# Tuning a nanobody against a Gaiella occulta monooxygenase

The target was the antibiotic biosynthesis monooxygenase from Gaiella occulta, or possibly one domain of it.

Target sequence: MQALEMARFRVAPERVTEMREKRKVALEALRGEFPGLVSEQLVRLDERTWMDLIVWDTRETADTAAERAPQIPEAAAYFGALDEVVAMEHGEVVHSG

Starting nanobody, numbered sequentially along the chain: EVQLVESGGGLVQAGDSLRLSCTASGRTYFLFSTAWFRQAPGKEREFVSVINTVVDITDYADSVRGRFSISADSAKNTVYLQMNSLKPEDTAVYYCAVPENWSRRLMVEPEEYAHWGQGTQVTVSS

This is the structural model for those sequences.
Amino acid sequence: MQALEMARFRVAPERVTEMREKRKVALEALRGEFPGLVSEQLVRLDERTWMDLIVWDTRETADTAAERAPQIPEAAAYFGALDEVVAMEHGEVVHSG
Amino acid sequence: EVQLVESGGGLVQAGDSLRLSCTASGRTYFLFSTAWFRQAPGKEREFVSVINTVVDITDYADSVRGRFSISADSAKNTVYLQMNSLKPEDTAVYYCAVPENWSRRLMVEPEEYAHWGQGTQVTVSS
Repeated sequence: MQALEMARFRVAPERVTEMREKRKVALEALRGEFPGLVSEQLVRLDERTWMDLIVWDTRETADTAAERAPQIPEAAAYFGALDEVVAMEHGEVVHSG
Repeated sequence: EVQLVESGGGLVQAGDSLRLSCTASGRTYFLFSTAWFRQAPGKEREFVSVINTVVDITDYADSVRGRFSISADSAKNTVYLQMNSLKPEDTAVYYCAVPENWSRRLMVEPEEYAHWGQGTQVTVSS
């Protein structure tokens, strides 16, 4: 059963370009480390608030990725571009269209 | 769940050094910011030091600045507190803590921390 990772975060407007660049590099590293990364979307909710939506092939893969991301330099660099993670949640994907 | 285990406490004399370790396991993606707090008998838990390894910043309570040094070994999921020139007033149970979510801001208040270790006793005799 696929899992959806939902991360809501804030970024100062002046660091958005840096965030987008570092996110691209982080995703390349994560795909190499975790073949189970199925898809990703980046959503802007307002001037400073964004959401990462990542579909993982299983909840186990999602949990493993969350545990190991701090030790992946590219992922850590991406976090450094953020002001804060407001919420981090996982859900089960019960339907996709 | 994040689990934190402190170690390295003990009984020492004034002027001695100790190094505390805080090792994390379980879900660890928020260990980018790790703090030490301490609590002496009859007192409130007070901030000692904090580190954020992603933005490479640290902070210290005034009472320990210049004597204590915080560092991290990300490969071992471990944060260290090097305590030099120990004084009797440093006697306390030392706790490490991590927040629920990542933040660029250094957090110095206990209420900002979600996960705590069991504590390790440091006793400094004169």

All structures and binding effects here were predicted rather than measured, and they could be mistaken.

## 1. W102->L and S103->K

Together, W102->L and S103->K likely made the nanobody a far looser binder than the starting template. The model could no longer place it confidently on the target.

In the template, W102 of the binder's CDR3 loop lay against the target's F79, G80, L82 and E84, and made a backbone-to-backbone hydrogen bond with V85. Its neighbor S103 only grazed target D83 and E84. Leucine may have been a poor substitute for the broad indole ring, though the long, charged lysine could also have interfered.

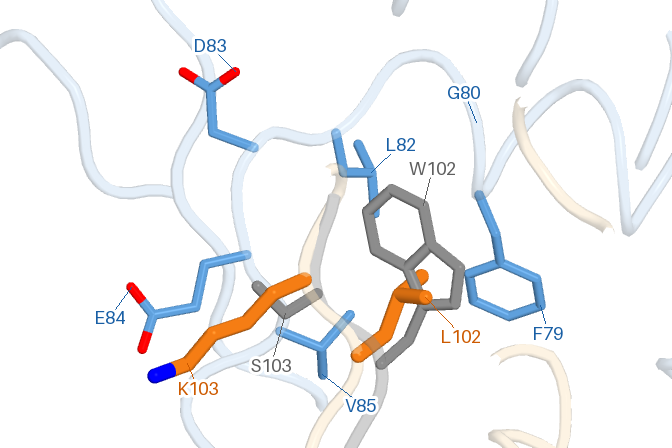
W102->L and S103->K near target F79, G80 and L82 to V85, with old side chains in gray, new ones in orange and target residues in blue. Dashes in these pictures mark polar contacts in a single prediction; only those that persist from model to model count as bonds in the text.

## 2. F32->L and S103->T

With F32->L and S103->T, the predicted complex held together about as well as before, and the template stayed.

F32, in the binder's CDR1, had rested on a nonpolar helical patch formed by target P70, A76 and F79. Leucine kept P70 and F79 but lost A76, while T103 added a hydrogen bond to the backbone of target D83. Elsewhere, binder Y29 reached F79, binder V54 reached G80, and binder R104 lost its salt bridge to D83. Small gains and losses may have canceled out.

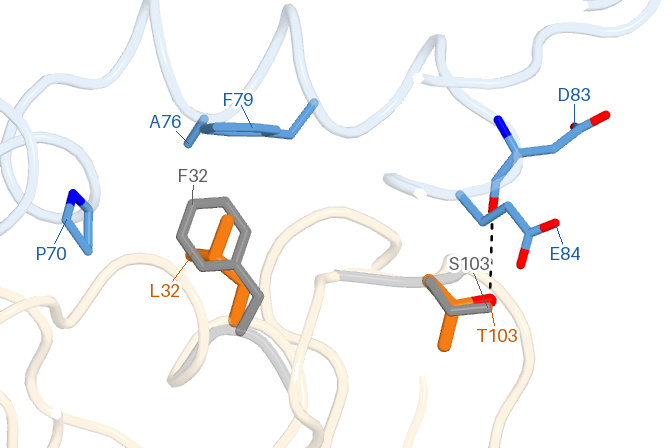
F32->L and S103->T with target P70, A76, F79, D83 and E84.

## 3. G26->A, Y29->W, F30->S and N101->V

The verdict on G26->A, Y29->W, F30->S and N101->V was probably a worse binder, so they were dropped.

Binder Y29 had touched target A66 and M88. Tryptophan settled instead against A69, P70, A75, A76 and F79, and binder V54 lost its hold on A76. Valine at 101 only brushed target V85, where asparagine had made firm contact. Positions 26 and 30 had little or no contact in either form. The bigger ring touched more of the target, but perhaps crowded a patch that other binder residues already served.

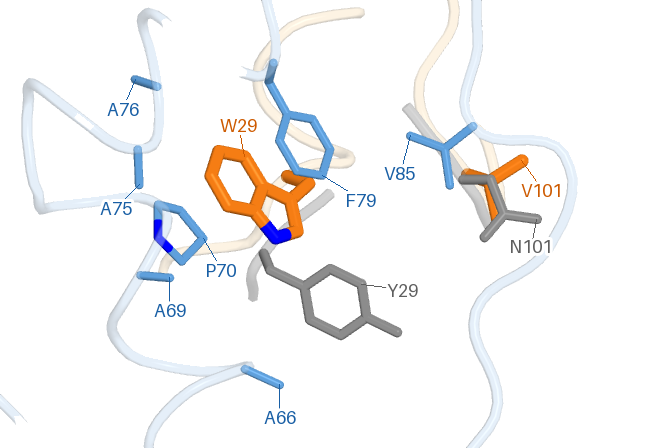
Y29->W and N101->V with target A66, A69, P70, A75, A76, F79 and V85.

## 4. N101->Y, W102->Y and S103->N

Adding N101->Y, W102->Y and S103->N was expected to tighten binding, and this design became the template.

Where N101 had reached only target V85, tyrosine stretched along V85, V86, A87 and M88. This run of strand is nonpolar, a plausible match for a flat aromatic ring. Binder Y102 gave up G80 and E84 but kept F79, L82 and the backbone bond to V85, and N103 moved against target E84. Binder V54 gained G80, while R104 lost its salt bridge to D83. Covering the strand was an appealing explanation, although the three mutations could not be separated.

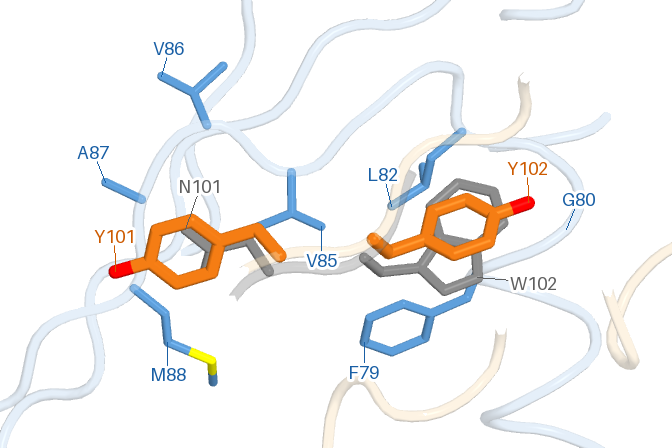
W102->Y and N101->Y with target F79, G80, L82 and V85 to M88.

## 5. F30->S and T53->S

F30->S and T53->S likely made the nanobody a tighter binder than the template, and both were carried forward.

Neither binder position, one in CDR1 and the other in CDR2, touched the target steadily before or after. Binder Y29 even lost its contact with target A66. The contacts did not explain the gain, though smaller side chains might have let the loops settle differently.

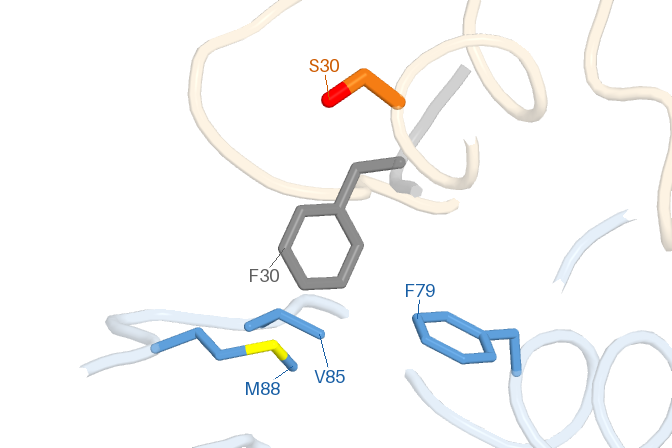
F30->S with target F79, V85 and M88.

## 6. Y101->T and Y102->W

Owing to Y101->T and Y102->W, the modelled complex weakened sharply, and the template was kept.

Threonine at binder position 101 touched target V85 and hydrogen-bonded to its backbone, but left V86, A87 and M88 uncovered. W102 kept the tyrosine's contacts and added target G80. These additions apparently could not replace a ring lying along the strand, though the tryptophan may have carried a cost of its own.

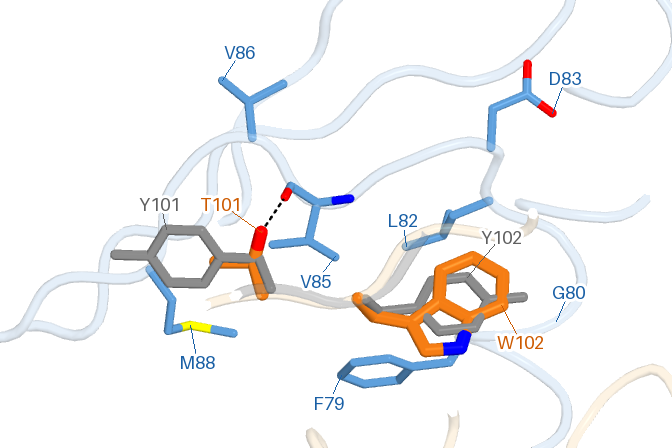
Y102->W and Y101->T with target F79, G80, L82, D83, V85, V86 and M88.

## 7. G26->S, Y29->K, F32->L and Y101->H

G26->S, Y29->K, F32->L and Y101->H added up to what was probably a much worse binder, and none was retained.

Lysine at 29 touched only target P70, abandoning the F79 and M88 that tyrosine had covered. L32 again lost target A76, H101 lost V86, and position 26 still only skimmed E67. Binder R27 came against E67, but T28 lost its hydrogen bond to that residue's backbone and Y102 slipped off L82. Since leucine at 32 had been tolerated in design 2, the other changes, or their combined thinning of the nonpolar cover, seemed more suspect.

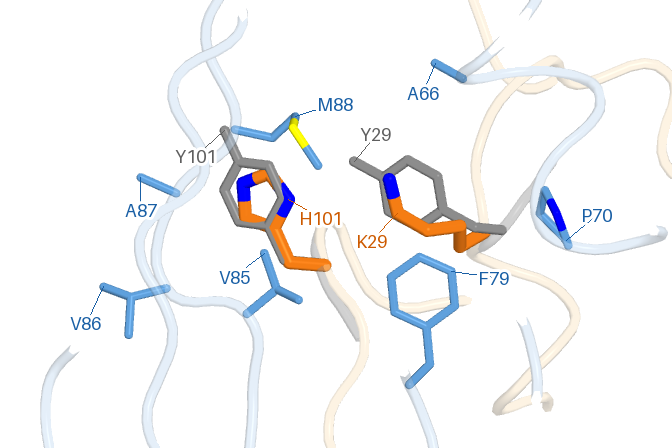
Y101->H and Y29->K with target A66, P70, F79 and V85 to M88.

## 8. T28->M, F32->Q and V55->Q

Introducing T28->M, F32->Q and V55->Q was predicted to make binding much weaker, so the template stood.

Methionine has no hydroxyl, and binder position 28 lost its hydrogen bond to the backbone of target E67, merely brushing P70 instead. Q32 hardly met the P70, A76 and F79 patch, and Q55 loosened valine's contact with target G80. Polar amides were probably poor partners for these nonpolar surfaces. In CDR3, binder Y101 gained a hydrogen bond to the backbone of M88 and Y102 traded L82 for G80, without rescuing the design.

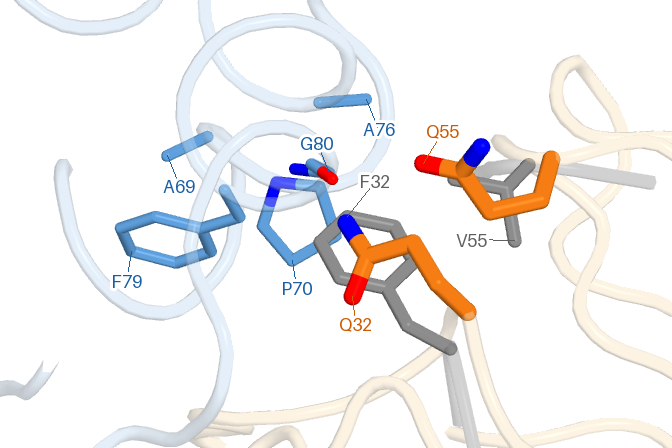
F32->Q and V55->Q with target A69, P70, A76, F79 and G80.

## 9. S33->N, Y101->F, Y102->W and N103->S

S33->N, Y101->F, Y102->W and N103->S likely left the nanobody a looser binder than the template, which remained in place.

Binder F101 covered the same strand residues as tyrosine. W102 shifted toward target D83 and E84 while keeping its backbone bond to V85, and positions 33 and 103 made little or no contact either way. Binder R104 regained the D83 salt bridge and hydrogen-bonded to the backbone of L82. However, binder V54 and V55 lost their contacts around target A76 and G80, so the bulkier tryptophan may have eased CDR2 away from the helix.

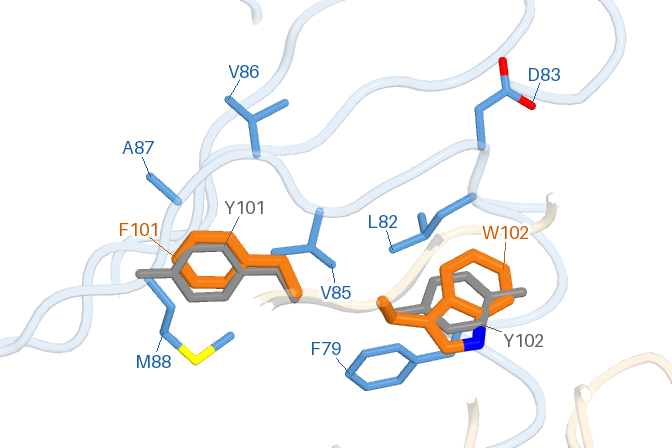
Y102->W and Y101->F with target F79, L82, D83 and V85 to M88.

## 10. G26->H, F32->V, V54->R and Y101->V

Under G26->H, F32->V, V54->R and Y101->V, the predicted complex weakened drastically, and the mutations were discarded. No reliable binding arrangement emerged.

The two valines removed the binder's rings from both the target's P70, A76 and F79 patch and its V85 to M88 strand. Arginine put a long, charged chain where V54 had sat against target A76 and G80, and histidine added bulk near E67. Any of these could have contributed.

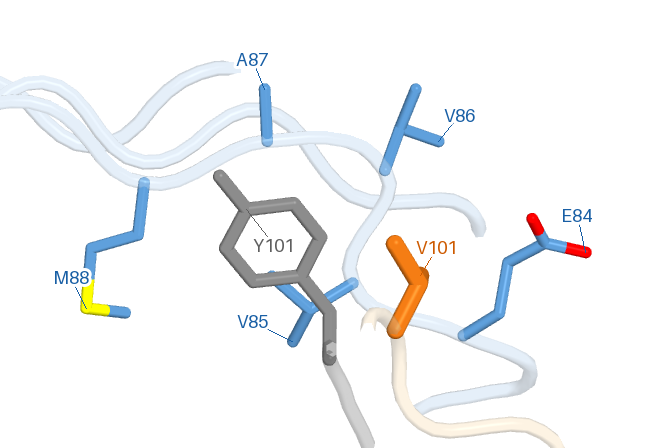
Y101->V laid onto the template's pose, with target E84 to M88.

## 11. T28->I, Y29->W, Y101->R and R104->Q

The call on T28->I, Y29->W, Y101->R and R104->Q was probably a far worse binder, leaving the template unchanged.

Isoleucine at 28 lost the hydrogen bond to target E67, while W29 added A69 and P70 to its contacts. Binder R101 followed the strand and bonded to the backbone of V86, but missed M88, and Y102 lost L82.

Binder R104 had sat close to the target's R15, another positive charge. Glutamine replaced that pairing with a hydrogen bond and kept the bonds to the G80 and D83 backbones. This looked favorable locally, so the damage may have come from the other positions.

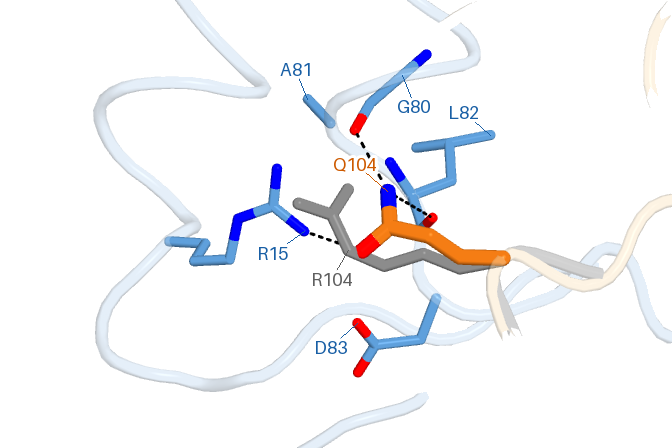
R104->Q with target R15 and G80 to D83.

## 12. G26->S, T28->L, F32->D and R104->W

Adding G26->S, T28->L, F32->D and R104->W was expected to weaken binding greatly, and they were set aside. The nanobody's position on the target became uncertain.

Aspartate brought a charge to the binder position facing nonpolar P70, A76 and F79, where shedding its water would likely be costly. Leucine at 28 removed the hydroxyl near target E67, and tryptophan put a rigid ring where flexible R104 had reached the G80 backbone. The serine at 26 sat at the fringe of the interface.

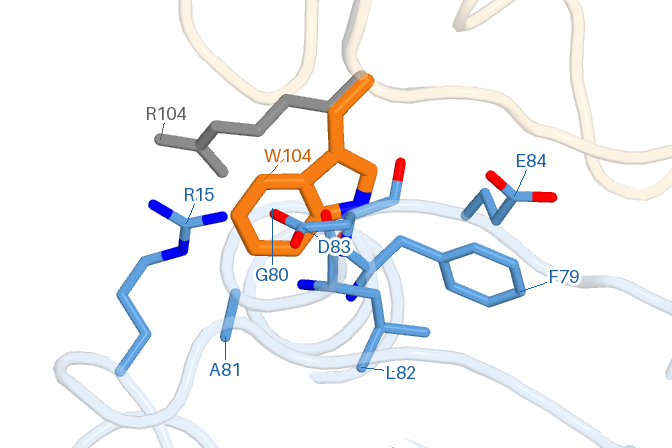
R104->W laid onto the template's pose, with target R15 and F79 to E84.

## 13. Y101->F and Y102->W

On their own, Y101->F and Y102->W likely made the nanobody a much looser binder than the template, so both tyrosines stayed.

Binder F101 still spanned target V85 to M88. W102 gained G80 and kept only its backbone bond at V85, while binder V55 lost G80. As in design 9, R104 recovered the D83 salt bridge and its bond to the L82 backbone.

These modest shifts did not account for so large a drop. The tyrosine pair appeared preferable, but whether the hydroxyl at 101 or the smaller ring at 102 mattered more remained open.

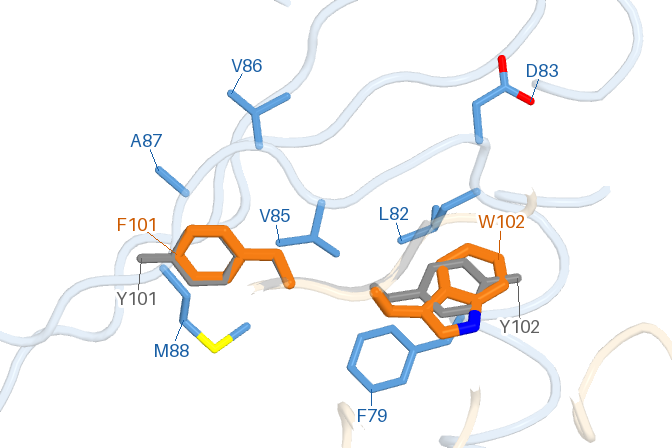
Y102->W and Y101->F with target F79, L82, D83 and V85 to M88.

## 14. F32->Y, S33->N, V55->L and M107->S

With F32->Y, S33->N, V55->L and M107->S, the modelled complex strengthened, and this design took over as the template.

Binder Y32 kept the ring on target P70, A76 and F79, and L55 kept a nonpolar side chain against G80. Positions 33 and 107 stayed out of steady contact. Binder N103 gained a hydrogen bond to target E84, while Y102 lost L82. The two mutations at the interface preserved its chemistry and may have refined the fit, but no single change could be credited.

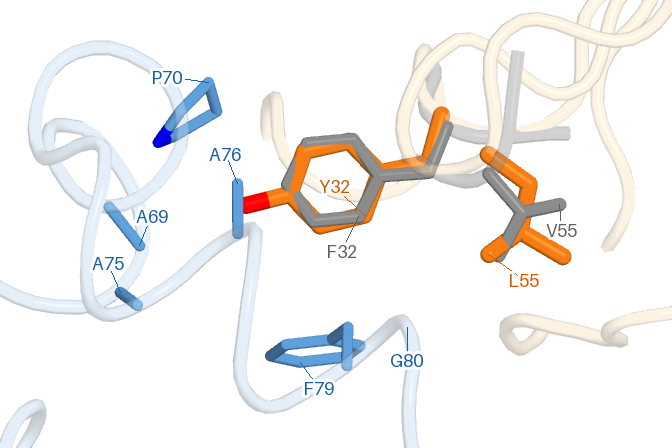
F32->Y and V55->L with target A69, P70, A75, A76, F79 and G80.

## 15. Y102->L and N103->Y

Y102->L and N103->Y came out as probably a far worse binder and were not adopted. The model found no convincing way to seat the design.

Binder Y102 had touched target F79 and V85, and N103 had hydrogen-bonded to E84. As in design 1, leucine at 102 arrived with a larger residue at 103. Either losing the ring or crowding the target's strand could explain both results.

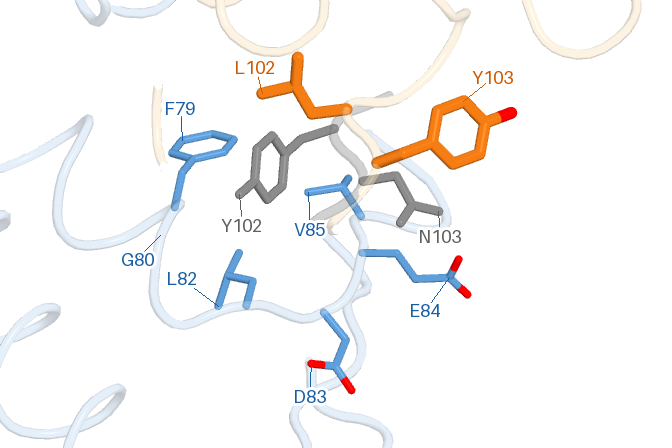
Y102->L and N103->Y laid onto the template's pose, with target F79, G80 and L82 to V85.

## 16. R27->Y, Y32->V and R104->K

Putting R27->Y, Y32->V and R104->K into the binder was predicted to make binding far weaker, and the template held.

Y27 picked up target A66, and binder Y102 regained L82. But V32 only grazed P70 and left A76 and F79 altogether, suggesting that valine was too short for this patch. K104 kept the backbone bond with target D83 and formed a salt bridge to it, yet lost arginine's hydrogen bond to G80 and remained near the positive R15. Once again, that salt bridge did not signal a better design.

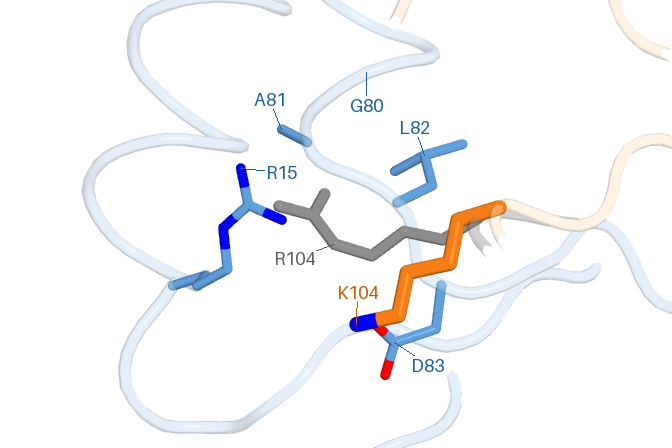
R104->K with target R15 and G80 to D83.

## 17. R27->T, L55->S, Y102->T and R104->L

R27->T, L55->S, Y102->T and R104->L likely made the nanobody a far looser binder than the template, and were rejected. The predicted placement was too uncertain to read contacts from.

Binder R27 had no steady contact to lose. The other mutations shortened the side chain against target G80, removed the ring beside F79 and V85, and took away the group that hydrogen-bonded to the G80 backbone. Stripping these neighboring supports at once was a plausible cause.

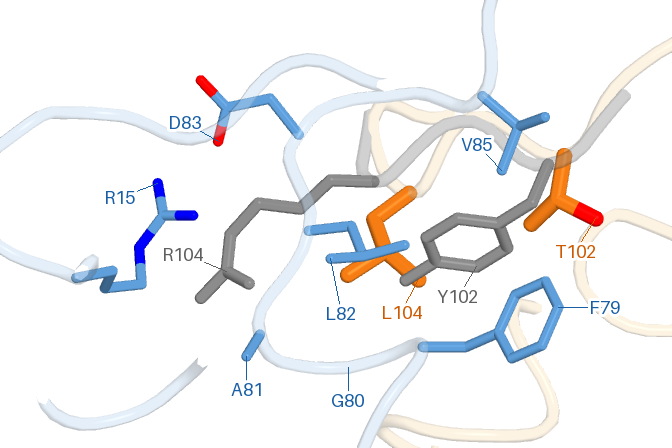
R104->L and Y102->T laid onto the template's pose, with target R15, F79 to D83 and V85.

## 18. N103->R and R104->E

Owing to N103->R and R104->E, the computed complex weakened severely, so the template was retained. Here too, no dependable pose appeared.

On paper the charges looked sensible, with binder R103 near target E84 and binder E104 near target R15. But glutamate would also sit beside the acidic D83, and could not donate a side-chain hydrogen bond to the G80 backbone. Arginine at 103 may also have been too large for the space asparagine occupied.

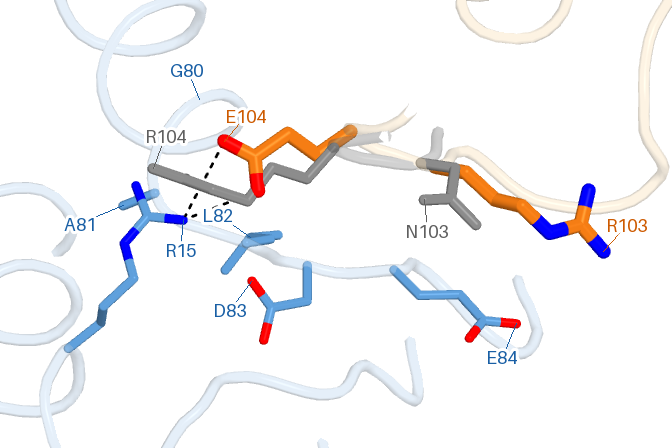
R104->E and N103->R with target R15 and G80 to E84.

## What this target wants

The best design overall was design 14, which also carried the mutations from designs 4 and 5. It was predicted to bind far better than the starting nanobody, with a confidently modelled interface.

Final sequence: EVQLVESGGGLVQAGDSLRLSCTASGRTYSLYNTAWFRQAPGKEREFVSVINSVLDITDYADSVRGRFSISADSAKNTVYLQMNSLKPEDTAVYYCAVPEYYNRRLSVEPEEYAHWGQGTQVTVSS

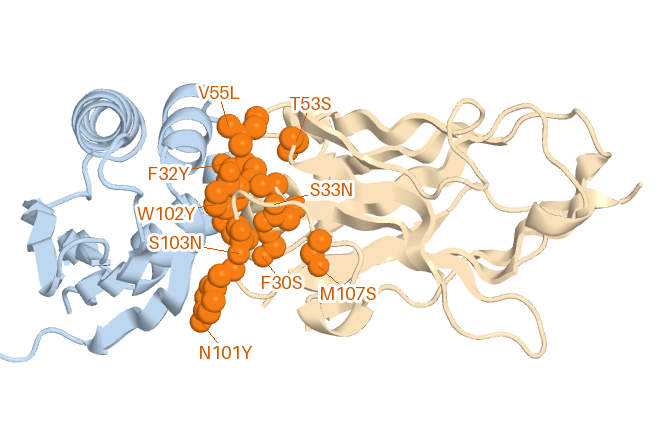
The final complex, with the target in pale blue, the binder in pale orange and the side chains that differ from the start as orange spheres.

Along the target's strand, the predictions favored tyrosines at binder positions 101 and 102. Y101 covered V85 to M88, while Y102 touched F79 and paired its backbone with V85. Next came a compact polar residue, N103, bonded to target E84, and then R104, bonded to the backbones of G80 and D83. Every design that replaced this arginine fared much worse, though always alongside other mutations.

On the helical side, the predictions favored a sizable nonpolar surface at binder position 32 against target P70, A76 and F79. Tyrosine or phenylalanine served, and leucine was tolerated in one design. Binder Y29 linked target A66, F79 and M88, T28 hydrogen-bonded to the E67 backbone, and the aliphatic V54 and L55 covered the area around A76 and G80.

The predictions disfavored designs with short, charged or amide side chains at 32, nonpolar replacements for T28, non-aromatic residues at 102, bulky ones at 103, or any departure from the tyrosine pair once it was established. Since mutations always came in groups, these were trends rather than isolated effects. Overall, covering the nonpolar patches while keeping the backbone hydrogen bonds tracked predicted binding better than adding a salt bridge to D83.